# Substitutions in an antibody Fv against pullulanase

The target is pullulanase from Bacillales, possibly a single domain of it.

Target sequence: MEIKEVKVDKIKDPFGILSGQRYEFLLNVEVDEEDELFTPSGLYVRVVYAAAAEGSDSRIVTHEIRERGTDKVLDFELEEEELAEFAAFCSAHVAESDKK

Starting Fv, numbered sequentially along each chain (H: heavy, L: light, target residues unprefixed): VH: DVQLQESGPSLVKPSQTLSLTCSVTGDTSKIRILSWIRKFPGNRLEYMGFVFLSGPSLYNPSLKSRISITRDTSKNQYYLDLNSVTTEDTATYYCANFHGVYWGQGTLVTVSA VL: DIVLTQSPATLSVTPGNSVSLSCRASQSVGNKLHWYQQKSHESPRLLIKYTNKLESGIPSRFSGSGSGTDFTLSINSVETEDFGMYFCQQFDPTRITFGGGTKLEIK

Folding the sequences together gives this model.
């Protein structure tokens, strides 16, 4: 599964309930036509990413694989290796965005 | 079915830039994220950073001001540049995929006047 | 940084006996811990991924256990080809670190 395009938004926490900053990533992905996940309209993965707070690790809180166009949530889970790659991507993207 | 190989100088003078290349051959589709790791004398391993084939990179904070990891997708090559080296940068340098399944053979780089 | 402390630093064993190697993290890493073997003049070799998942091609005498901050690599009936260095690695993307290693040697 290859990550192509990225849309990211900060998740608002007006009541101060969440520890650290959370992000919603919408990640356009490609899979091989032989893959069980393949759809002609394409896929994206919605990831809720929690950036590290002091003394804690960064993590993917939740993820959904969705069909483009319909936004239908597909009944599939990312494998551990895919989750690790997505977590690494989110971390790198946030780090580059914070370099001002 | 994929091979990684490091190349570059074995001797670098203090204050210079250490530049290494990782060449990927065989099934290049197996490498989406390329990592650089080094082993110091005394068997201590340090993770230096990674770069996605598709874009972003992340570096070890202790190296952040001195390190650059880049790629040339048309050549299936990844590059490590480490600026302002000292004798403490003497190590065996490895490239590996992010998941640690595929490793190059390693290249010893000595930093000495 | 997440510090991984491996113990013992050196472990002497007679082939045929079983051993356990310890890796302790300074804070929780969940299950995100790998084990590597490195013999003299070789590159690291992935043994165990995600605490307890055996990598393809690795003998079943190797196993991993633990969670959070305490992790163990077990080798049942050590063979002569098993002698060498063993490293644990945690992989929080912002703080990927290795342990200091355990040397497994013949008694």
């Amino acid at each position: 599964m290859e990550i192509k395009e990225v849309k990211v938004d900060k998740i608002k926490d007006p009541f101060g309930i969440l520890s650290g900053q959370r992000y919603e990533f919408l990640l356009n992905v490609e899979v091989d036509e032989e893959d069980e996940l393949f759809t002609p309209s394409g896929l994206y993965v919605r990831v809720v990413y929690a950036a590290a707070a002091e003394g804690s690790d960064s993590r993917i809180v939740t993820h959904e694989i969705r069909e483009r166009g319909t936004d239908k949530v597909l009944d599939f889970e990312l494998e551990e290796e895919e989750l690790a790659e997505f977590a690494a991507f989110c971390s790198a993207h946030v780090a580059e965005s914070d370099k001002k | 079915d994929v091979q990684l190989q490091e190349s570059g100088p074995s001797l670098v003078k203090p204050s210079q830039t250490l530049s290494l290349t990782c060449s990927v051959t065989g099934d290049t589709s197996k490498i989406r994220i390329l990592s650089w790791i080094r082993k110091f004398p005394g068997n201590r391993l340090e993770y230096m950073g990674f770069v996605f084939l598709s874009g972003p990179s992340l570096y070890n904070p202790s190296l952040k001001s001195r390190i650059s990891i880049t790629r040339d997708t048309s050549k299936n090559q990844y590059y490590l540049d480490l600026n302002s080296v000292t004798t403490e940068d003497t190590a065996t340098y490895y490239c590996a995929n992010f998941h640690g399944v595929y490793w190059g053979q390693g290249t010893l780089v000595t930093v000495s006047a | 940084d997440i510090v991984l402390t491996q113990s013992p630093a050196t472990l002497s064993v007679t082939p045929g006996n079983s051993v356990s190697l310890s890796c302790r993290a300074s804070q929780s890493v969940g299950n995100k811990l790998h084990w590597y073997q490195q013999k003299s003049h070789e590159s690291p070799r992935l043994l165990i991924k995600y605490t307890n998942k055996l990598e393809s091609g690795i003998p079943s005498r190797f196993s991993g256990s633990g969670s959070g901050t305490d992790f163990t690599l077990s080798i049942n009936s050590v063979e002569t080809e098993d002698f060498g260095m063993y490293f644990c690695q945690q992989f929080d993307p912002t703080r990927i670190t290795f342990g200091g290693g355990t040397k497994l040697e013949i008694k």

All structures and changes in binding described here are computed predictions, not measurements.

## Design 1: H:L58I, L:N31Q, L:R95V

Problem: What do H:L58I in CDR-H2, L:N31Q in CDR-L1 and L:R95V in CDR-L3 do to the starting design?

Solution: They bring a large predicted loss. Originally, H:Leu58 rests on the target's Ala92, L:Asn31 hydrogen-bonds to Glu80, and L:Arg95 grazes Ser56 and Asp57. The variant cannot be placed reliably, so its contacts offer no explanation. The starting design stays.

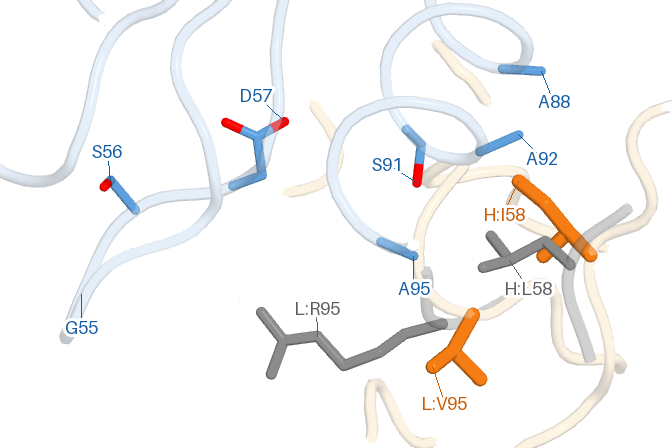
H:L58I and L:R95V near target Ser56, Asp57 and Ala92, with old side chains gray, new ones orange and target residues blue. These views use one predicted model apiece and draw its polar contacts as dashes; the description keeps to bonds found in a majority of the models.

## Design 2: H:I33V, L:K32R, L:Y50R

Problem: How does the starting design respond to H:I33V in CDR-H1, L:K32R in CDR-L1 and L:Y50R in CDR-L2?

Solution: The modelled interaction gets much weaker. H:Ile33 had leaned on Glu85, L:Lys32 had no stable partner, and L:Tyr50 lay against Glu80, hydrogen-bonding to its backbone. Arginine might seem suited to this acidic patch, but no dependable binding mode emerges. Losing the ring is one possible cause. Nothing is kept.

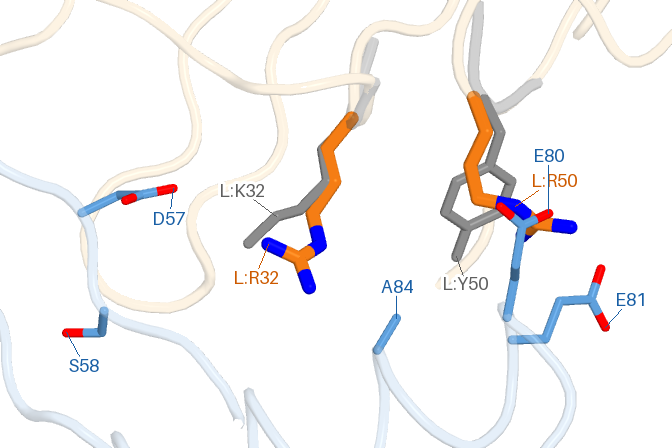
L:Y50R and L:K32R near target Asp57, Glu80 and Glu81, with the variant overlaid on the earlier pose.

## Design 3: H:S54I, L:Y50F

Problem: What follows from H:S54I in CDR-H2 together with L:Y50F?

Solution: The pair is expected to enhance affinity. H:Ser54 only brushed Ile3 and Phe89, whereas isoleucine settles against both and Lys4, plausibly burying greasy surface between a target strand and helix. L:Phe50 gives up the tyrosine's hydrogen bond but covers Glu81 as well as Glu80.

Elsewhere, H:His99 gains a hydrogen bond to the Glu81 backbone, and L:Asp92 no longer sits near the like-charged Asp57. Neither substitution can claim the credit alone. Both carry forward in the best design so far.

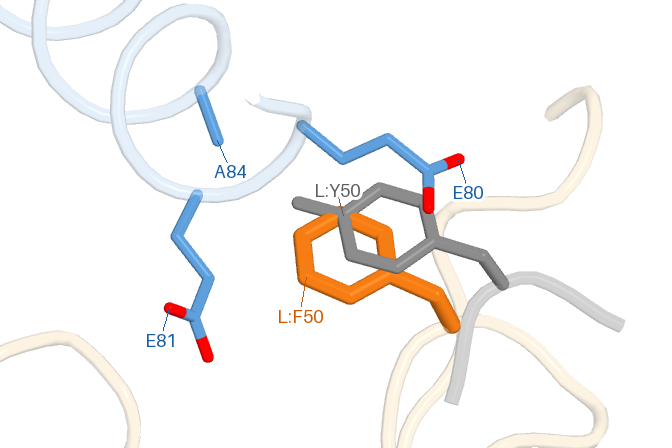
L:Y50F beside target Glu80, Glu81 and Ala84.

## Design 4: H:L58D, L:F91G

Problem: Does the best design so far benefit from H:L58D and, in CDR-L3, L:F91G?

Solution: The combination is computed to be unfavorable. H:Asp58 still meets Ala92, but offers a charge to a nonpolar methyl group. Glycine removes the L:Phe91 ring that covered Ala84. Although H:Pro56 picks up Glu96, H:Ile54 loses Ile3, Lys4 and Phe89, suggesting a wider disturbance. Design 3 stands.

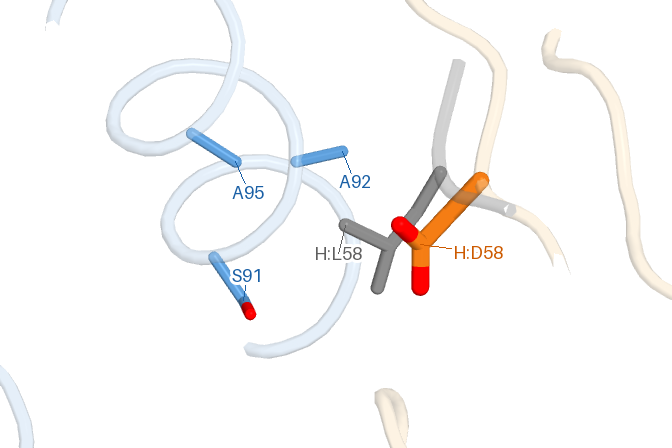
H:L58D near target Ser91, Ala92 and Ala95.

## Design 5: H:I33V, H:L53S, H:S57A

Problem: What happens when H:I33V joins H:L53S and H:S57A in CDR-H2?

Solution: The result is a predicted gain. The smaller H:Val33 preserves the contact with Glu85. H:Leu53 hardly reached Glu2, while serine hydrogen-bonds to it, a sensible match for a carboxylate. H:Ala57 surrenders the serine's hydrogen bonds to Glu96 and just skims Ala92.

Nearby, H:Phe52 gains Glu85, H:Ile54 gains Glu5, and H:Pro56 trades Phe89 for His93. The new contacts apparently outweigh those lost, and all three substitutions carry forward.

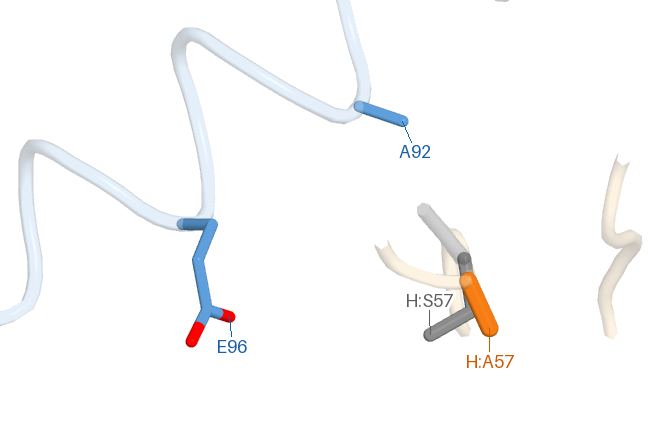
H:S57A near target Ala92 and Glu96.

## Design 6: H:P56I, H:L58S, L:D92T

Problem: How do H:P56I and H:L58S in CDR-H2 fare with L:D92T in CDR-L3?

Solution: The modelled interaction gets stronger. H:Pro56 touched Ala92, His93 and Glu96; isoleucine exchanges Glu96 for Phe89, a better partner for a hydrocarbon side chain. H:Ser58 largely withdraws from Ala92. L:Thr92, like the aspartate, has no lasting contact, though it removes a negative charge facing an acidic target.

H:Phe52 loses Glu85, H:Ile54 loses Glu5 and H:Phe98 loses Ala84, so better-matched contacts may matter more than extra ones. This becomes the best design so far.

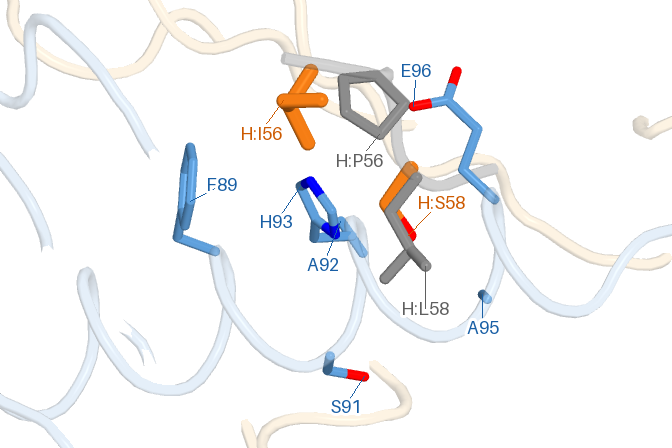
H:P56I and H:L58S near target Phe89, Ala92, His93 and Glu96.

## Design 7: H:I54D, H:I56G, L:F50Y

Problem: What is the effect of H:I54D and H:I56G alongside a return to tyrosine, L:F50Y?

Solution: Affinity is expected to fall sharply. The two isoleucines had flanked Phe89, and L:Phe50 had spanned Glu80, Glu81 and Ala84. No trustworthy complex is obtained. Replacing the isoleucines with a charge and a bare backbone probably strips away the cover around Phe89. Design 6 stays.

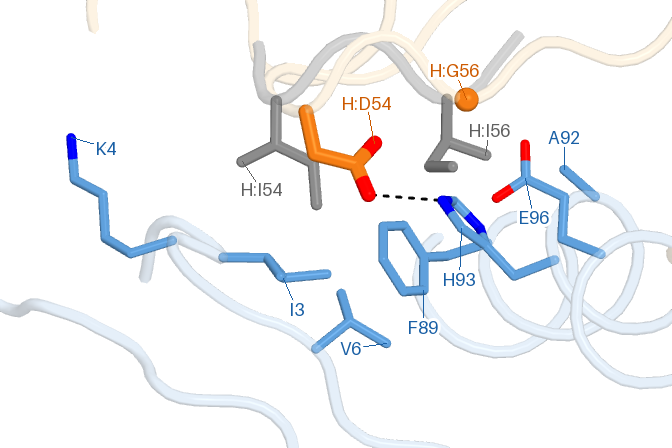
H:I54D and H:I56G near target Ile3, Lys4, Phe89 and His93.

## Design 8: H:S53T, L:N31T, L:F50P

Problem: Where do H:S53T, L:N31T and L:F50P take the design?

Solution: They lead to a predicted loss. H:Thr53 keeps a hydroxyl and the bond to Glu2. L:Thr31, however, loses the asparagine's hydrogen bond to Glu80, and L:Pro50 only grazes Glu80 where the ring also covered Glu81 and Ala84. H:His99 loses its bond to the Glu81 backbone, and H:Lys64 nears the like-charged Lys99. A looser hold on the acidic end of the helix is the likely cost. The set is dropped.

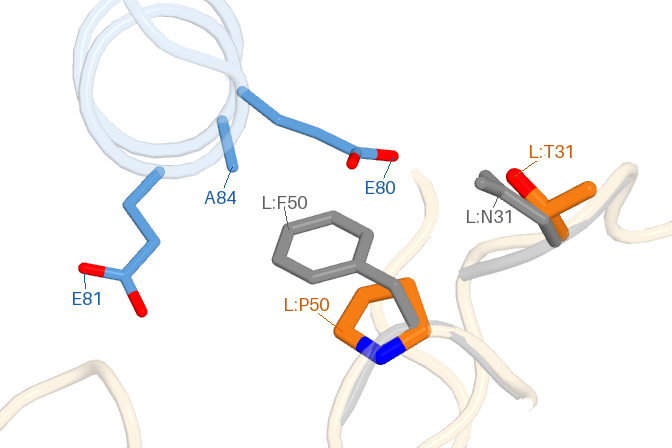
L:F50P and L:N31T near target Glu80, Glu81 and Ala84.

## Design 9: H:F50I, H:I56N

Problem: What comes of pairing H:F50I with H:I56N in CDR-H2?

Solution: The pair is computed to be strongly unfavorable. H:Phe50 lay across Ala88 and Ala92, while isoleucine finds no steady partner. Polar H:Asn56 retains only faint contact with Phe89 and Ala92. H:Phe52 takes up both alanines but leaves Ile3, and the bond from H:Ser53 to Glu2 disappears. This helix face seems to need broad nonpolar cover. Neither substitution is kept.

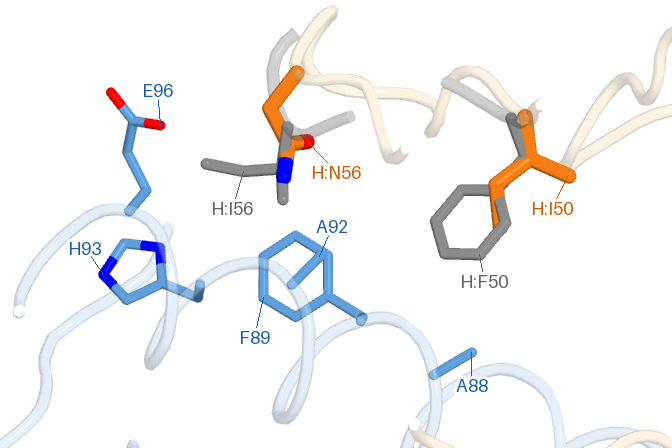
H:I56N and H:F50I near target Ala88, Phe89 and Ala92.

## Design 10: H:H99G, L:T94W

Problem: How does binding change with H:H99G in CDR-H3 and L:T94W in CDR-L3?

Solution: These substitutions are expected to reduce affinity. H:His99 sat against Glu81 and Glu85 and hydrogen-bonded to the Glu81 backbone; glycine does none of this. L:Thr94 skimmed Tyr49, Ser58 and Ser91, and tryptophan, for all its bulk, skims only Ser91. L:Pro93 also loses its backbone bond to Ser91. The larger residue apparently cannot repay these losses, so design 6 remains.

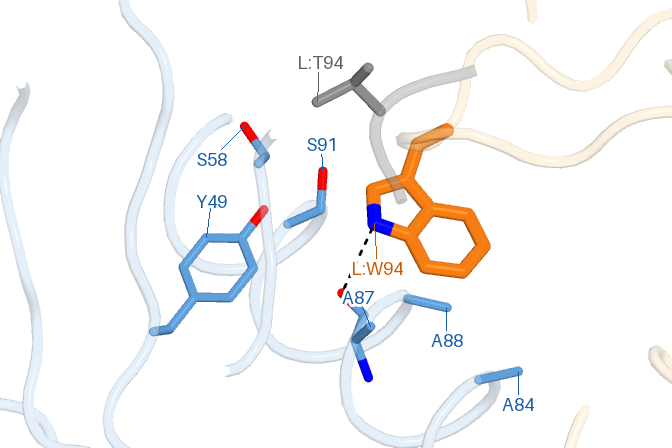
L:T94W near target Tyr49, Ser58 and Ser91.

## Design 11: H:I54D, H:S58L, L:F50Y

Problem: What if H:I54D accompanies two returns to starting residues, H:S58L and L:F50Y?

Solution: The predicted loss is large. H:Asp54 hydrogen-bonds to His93 in place of the isoleucine's contacts with Ile3, Lys4 and Phe89. H:Leu58 regains Ala92, and L:Tyr50 keeps Glu80 and Glu81 but not Ala84. H:Phe52 leaves Ile3 and H:Ser53 loses its bond to Glu2, so the loop seems to release the target's first strand. Aspartate is the main suspect, though it is not tested alone. Nothing carries forward.

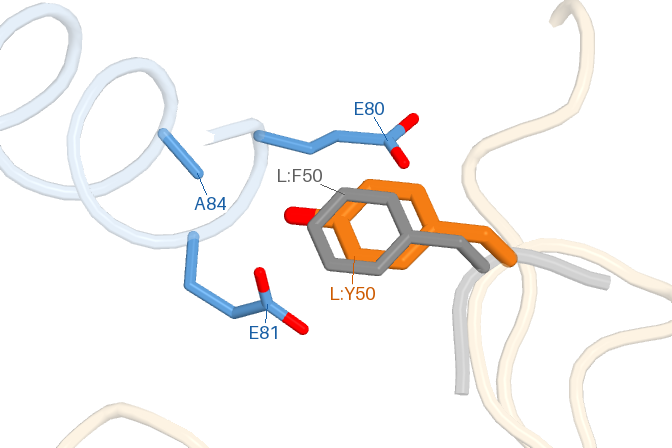
L:F50Y beside target Glu80, Glu81 and Ala84.

## Design 12: H:F52I, H:I54K

Problem: What do H:F52I and H:I54K do together in CDR-H2?

Solution: Modelled binding becomes far weaker. Both original residues engaged Ile3 and Phe89. The variant's placement is too uncertain to interpret, but losing a ring and putting a charge near Lys4 could each disrupt this patch. Design 6 is retained.

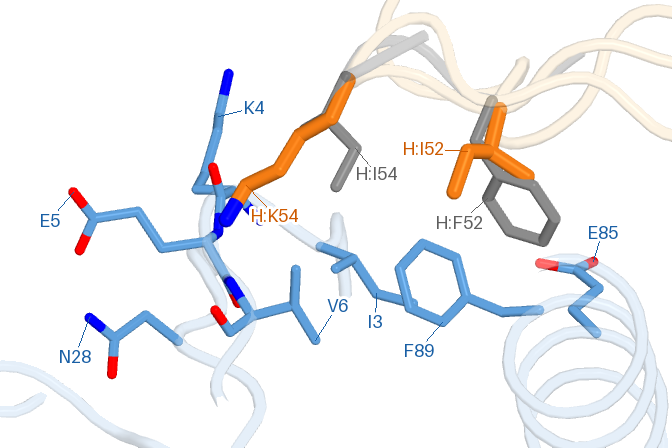
H:I54K and H:F52I near target Ile3, Lys4 and Phe89, with the variant overlaid on the earlier pose.

## Design 13: H:F52P, H:I54M

Problem: How do the same positions respond to H:F52P and H:I54M?

Solution: Here the computed effect is highly unfavorable, with no reliable fit to the target. Both replacements are nonpolar, so greasiness alone seems insufficient at Ile3 and Phe89. Proline removes the aromatic ring and may distort the loop, leaving methionine's own effect unknown. Both are discarded.

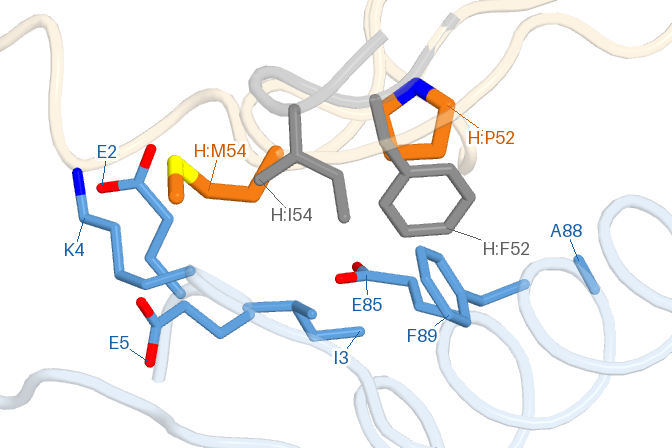
H:I54M and H:F52P near target Ile3, Lys4 and Phe89, with the variant overlaid on the earlier pose.

## Design 14: H:F52V, L:F91L, L:T94S

Problem: What results from H:F52V with L:F91L and L:T94S?

Solution: A steep drop in affinity is predicted. Smaller side chains replace the H:Phe52 ring on Ile3 and Phe89, the L:Phe91 ring on Ala84, and the lightly engaged L:Thr94. They may leave gaps, but no credible complex is available to confirm this. The best design so far is unchanged.

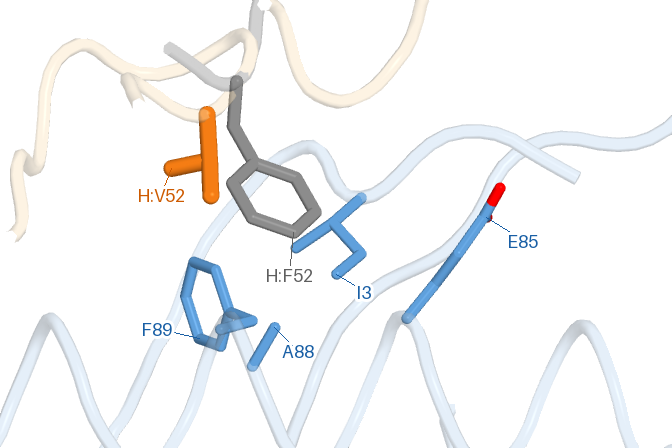
H:F52V near target Ile3 and Phe89.

## Design 15: H:F52Y, L:K49V, L:T94A

Problem: What about H:F52Y and L:T94A with the framework substitution L:K49V?

Solution: This set is expected to reduce affinity greatly, and its binding mode is unresolved. Tyrosine keeps the ring but adds a hydroxyl near nonpolar Ile3 and Phe89. Valine cannot make the L:Lys49 salt bridge to Glu81. Either could matter more than trimming the peripheral L:Thr94. None is adopted.

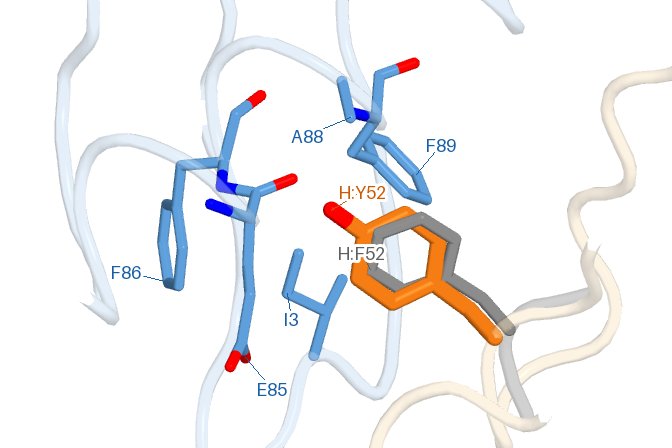
H:F52Y near target Ile3 and Phe89, with the variant overlaid on the earlier pose.

## Design 16: H:F52I, H:F98W, L:P93I

Problem: How does H:F52I fare with H:F98W in CDR-H3 and L:P93I in CDR-L3?

Solution: The modelled interaction weakens greatly. H:Ile52 keeps Phe89 but trades Ile3 for Ala92, while H:Trp98 preserves the contacts with Glu85 and Ala88. L:Pro93 had nestled against Ser58 and Ala87, with a backbone hydrogen bond to Ser91; isoleucine merely brushes Gly55 and Ser56.

H:Arg32 gains Met1 and Phe86, but H:Ser53 loses Glu2 and H:Ile54 loses Ile3, suggesting that both chains slip from their footholds. Design 6 stays.

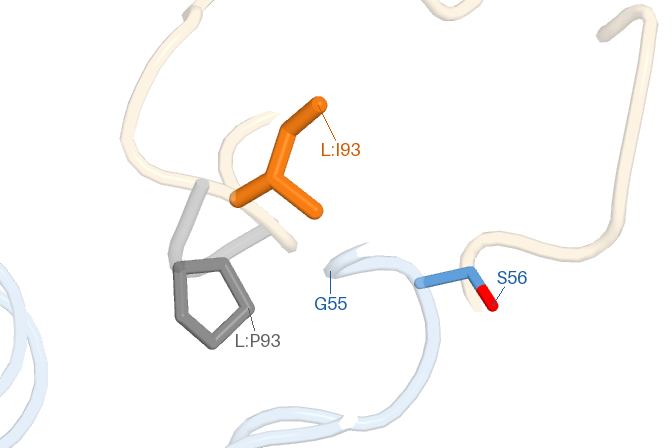
L:P93I near target Gly55 and Ser56, with the old binder overlaid on the new pose.

## Design 17: H:I56K, L:T94I

Problem: What is the outcome of H:I56K with L:T94I?

Solution: It is a large predicted loss. The Fv adopts a different pose, in which H:Lys56 forms a salt bridge with Glu77 instead of covering Phe89, Ala92 and His93. L:Ile94 loses even the threonine's light contacts. The new charge pair apparently cannot replace the original fit, and both substitutions are dropped.

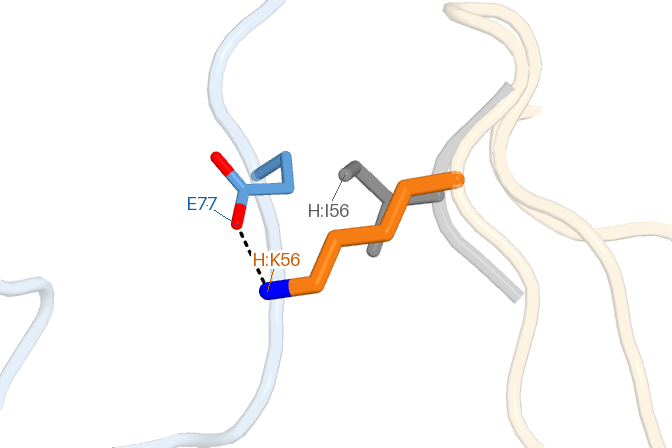
H:I56K beside target Glu77, with the old binder overlaid on the new pose.

## The resulting Fv

Design 6 is the overall best, with a confidently modelled interface and a large predicted gain over the start. It carries H:I33V, H:L53S, H:S54I, H:P56I, H:S57A, H:L58S, L:Y50F and L:D92T.

Final sequence: VH: DVQLQESGPSLVKPSQTLSLTCSVTGDTSKIRVLSWIRKFPGNRLEYMGFVFSIGIASYNPSLKSRISITRDTSKNQYYLDLNSVTTEDTATYYCANFHGVYWGQGTLVTVSA VL: DIVLTQSPATLSVTPGNSVSLSCRASQSVGNKLHWYQQKSHESPRLLIKFTNKLESGIPSRFSGSGSGTDFTLSINSVETEDFGMYFCQQFTPTRITFGGGTKLEIK

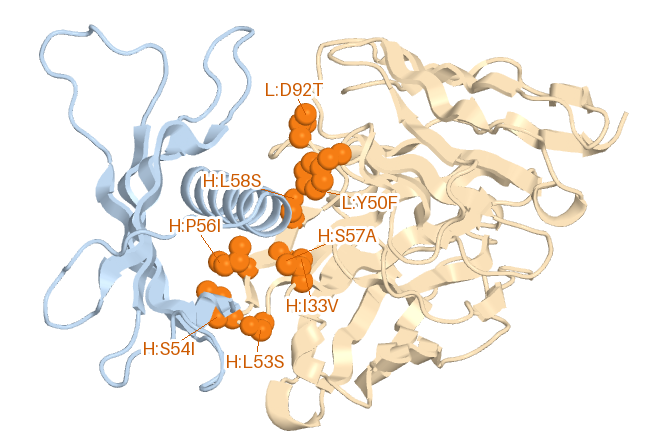
The whole final complex, with the target pale blue, the binder pale orange and side chains that differ from the start as orange spheres.

## What this target wants from a binder

The predictions favor nonpolar cover where the target's Ile3 and Phe89 meet, supplied by H:Phe52, H:Ile54 and H:Ile56, with a hydroxyl at H:Ser53 for Glu2. Along the helix, they favor the rings of H:Phe50, H:Phe98 and L:Phe91 over the small alanines Ala84, Ala88 and Ala92, with L:Pro93 beside Ala87 and Ser91.

The acidic stretch takes mixed chemistry in the models. L:Lys53, L:Lys49 and H:Arg32 form salt bridges with Glu80, Glu81 and Glu85 respectively. L:Asn31 and H:His99 add hydrogen bonds, while L:Phe50 and H:Val33 lie against the glutamates. Small residues suffice at H:57 and H:58.

Because substitutions come in groups, these preferences are inferences. The predictions argue against replacing H:Phe52, putting charged or strongly polar residues at H:54 or H:56, and removing the rings at H:50, H:99, L:50 or L:91. They favor keeping the hold on both strand and helix over trading it for an isolated hydrogen bond or salt bridge.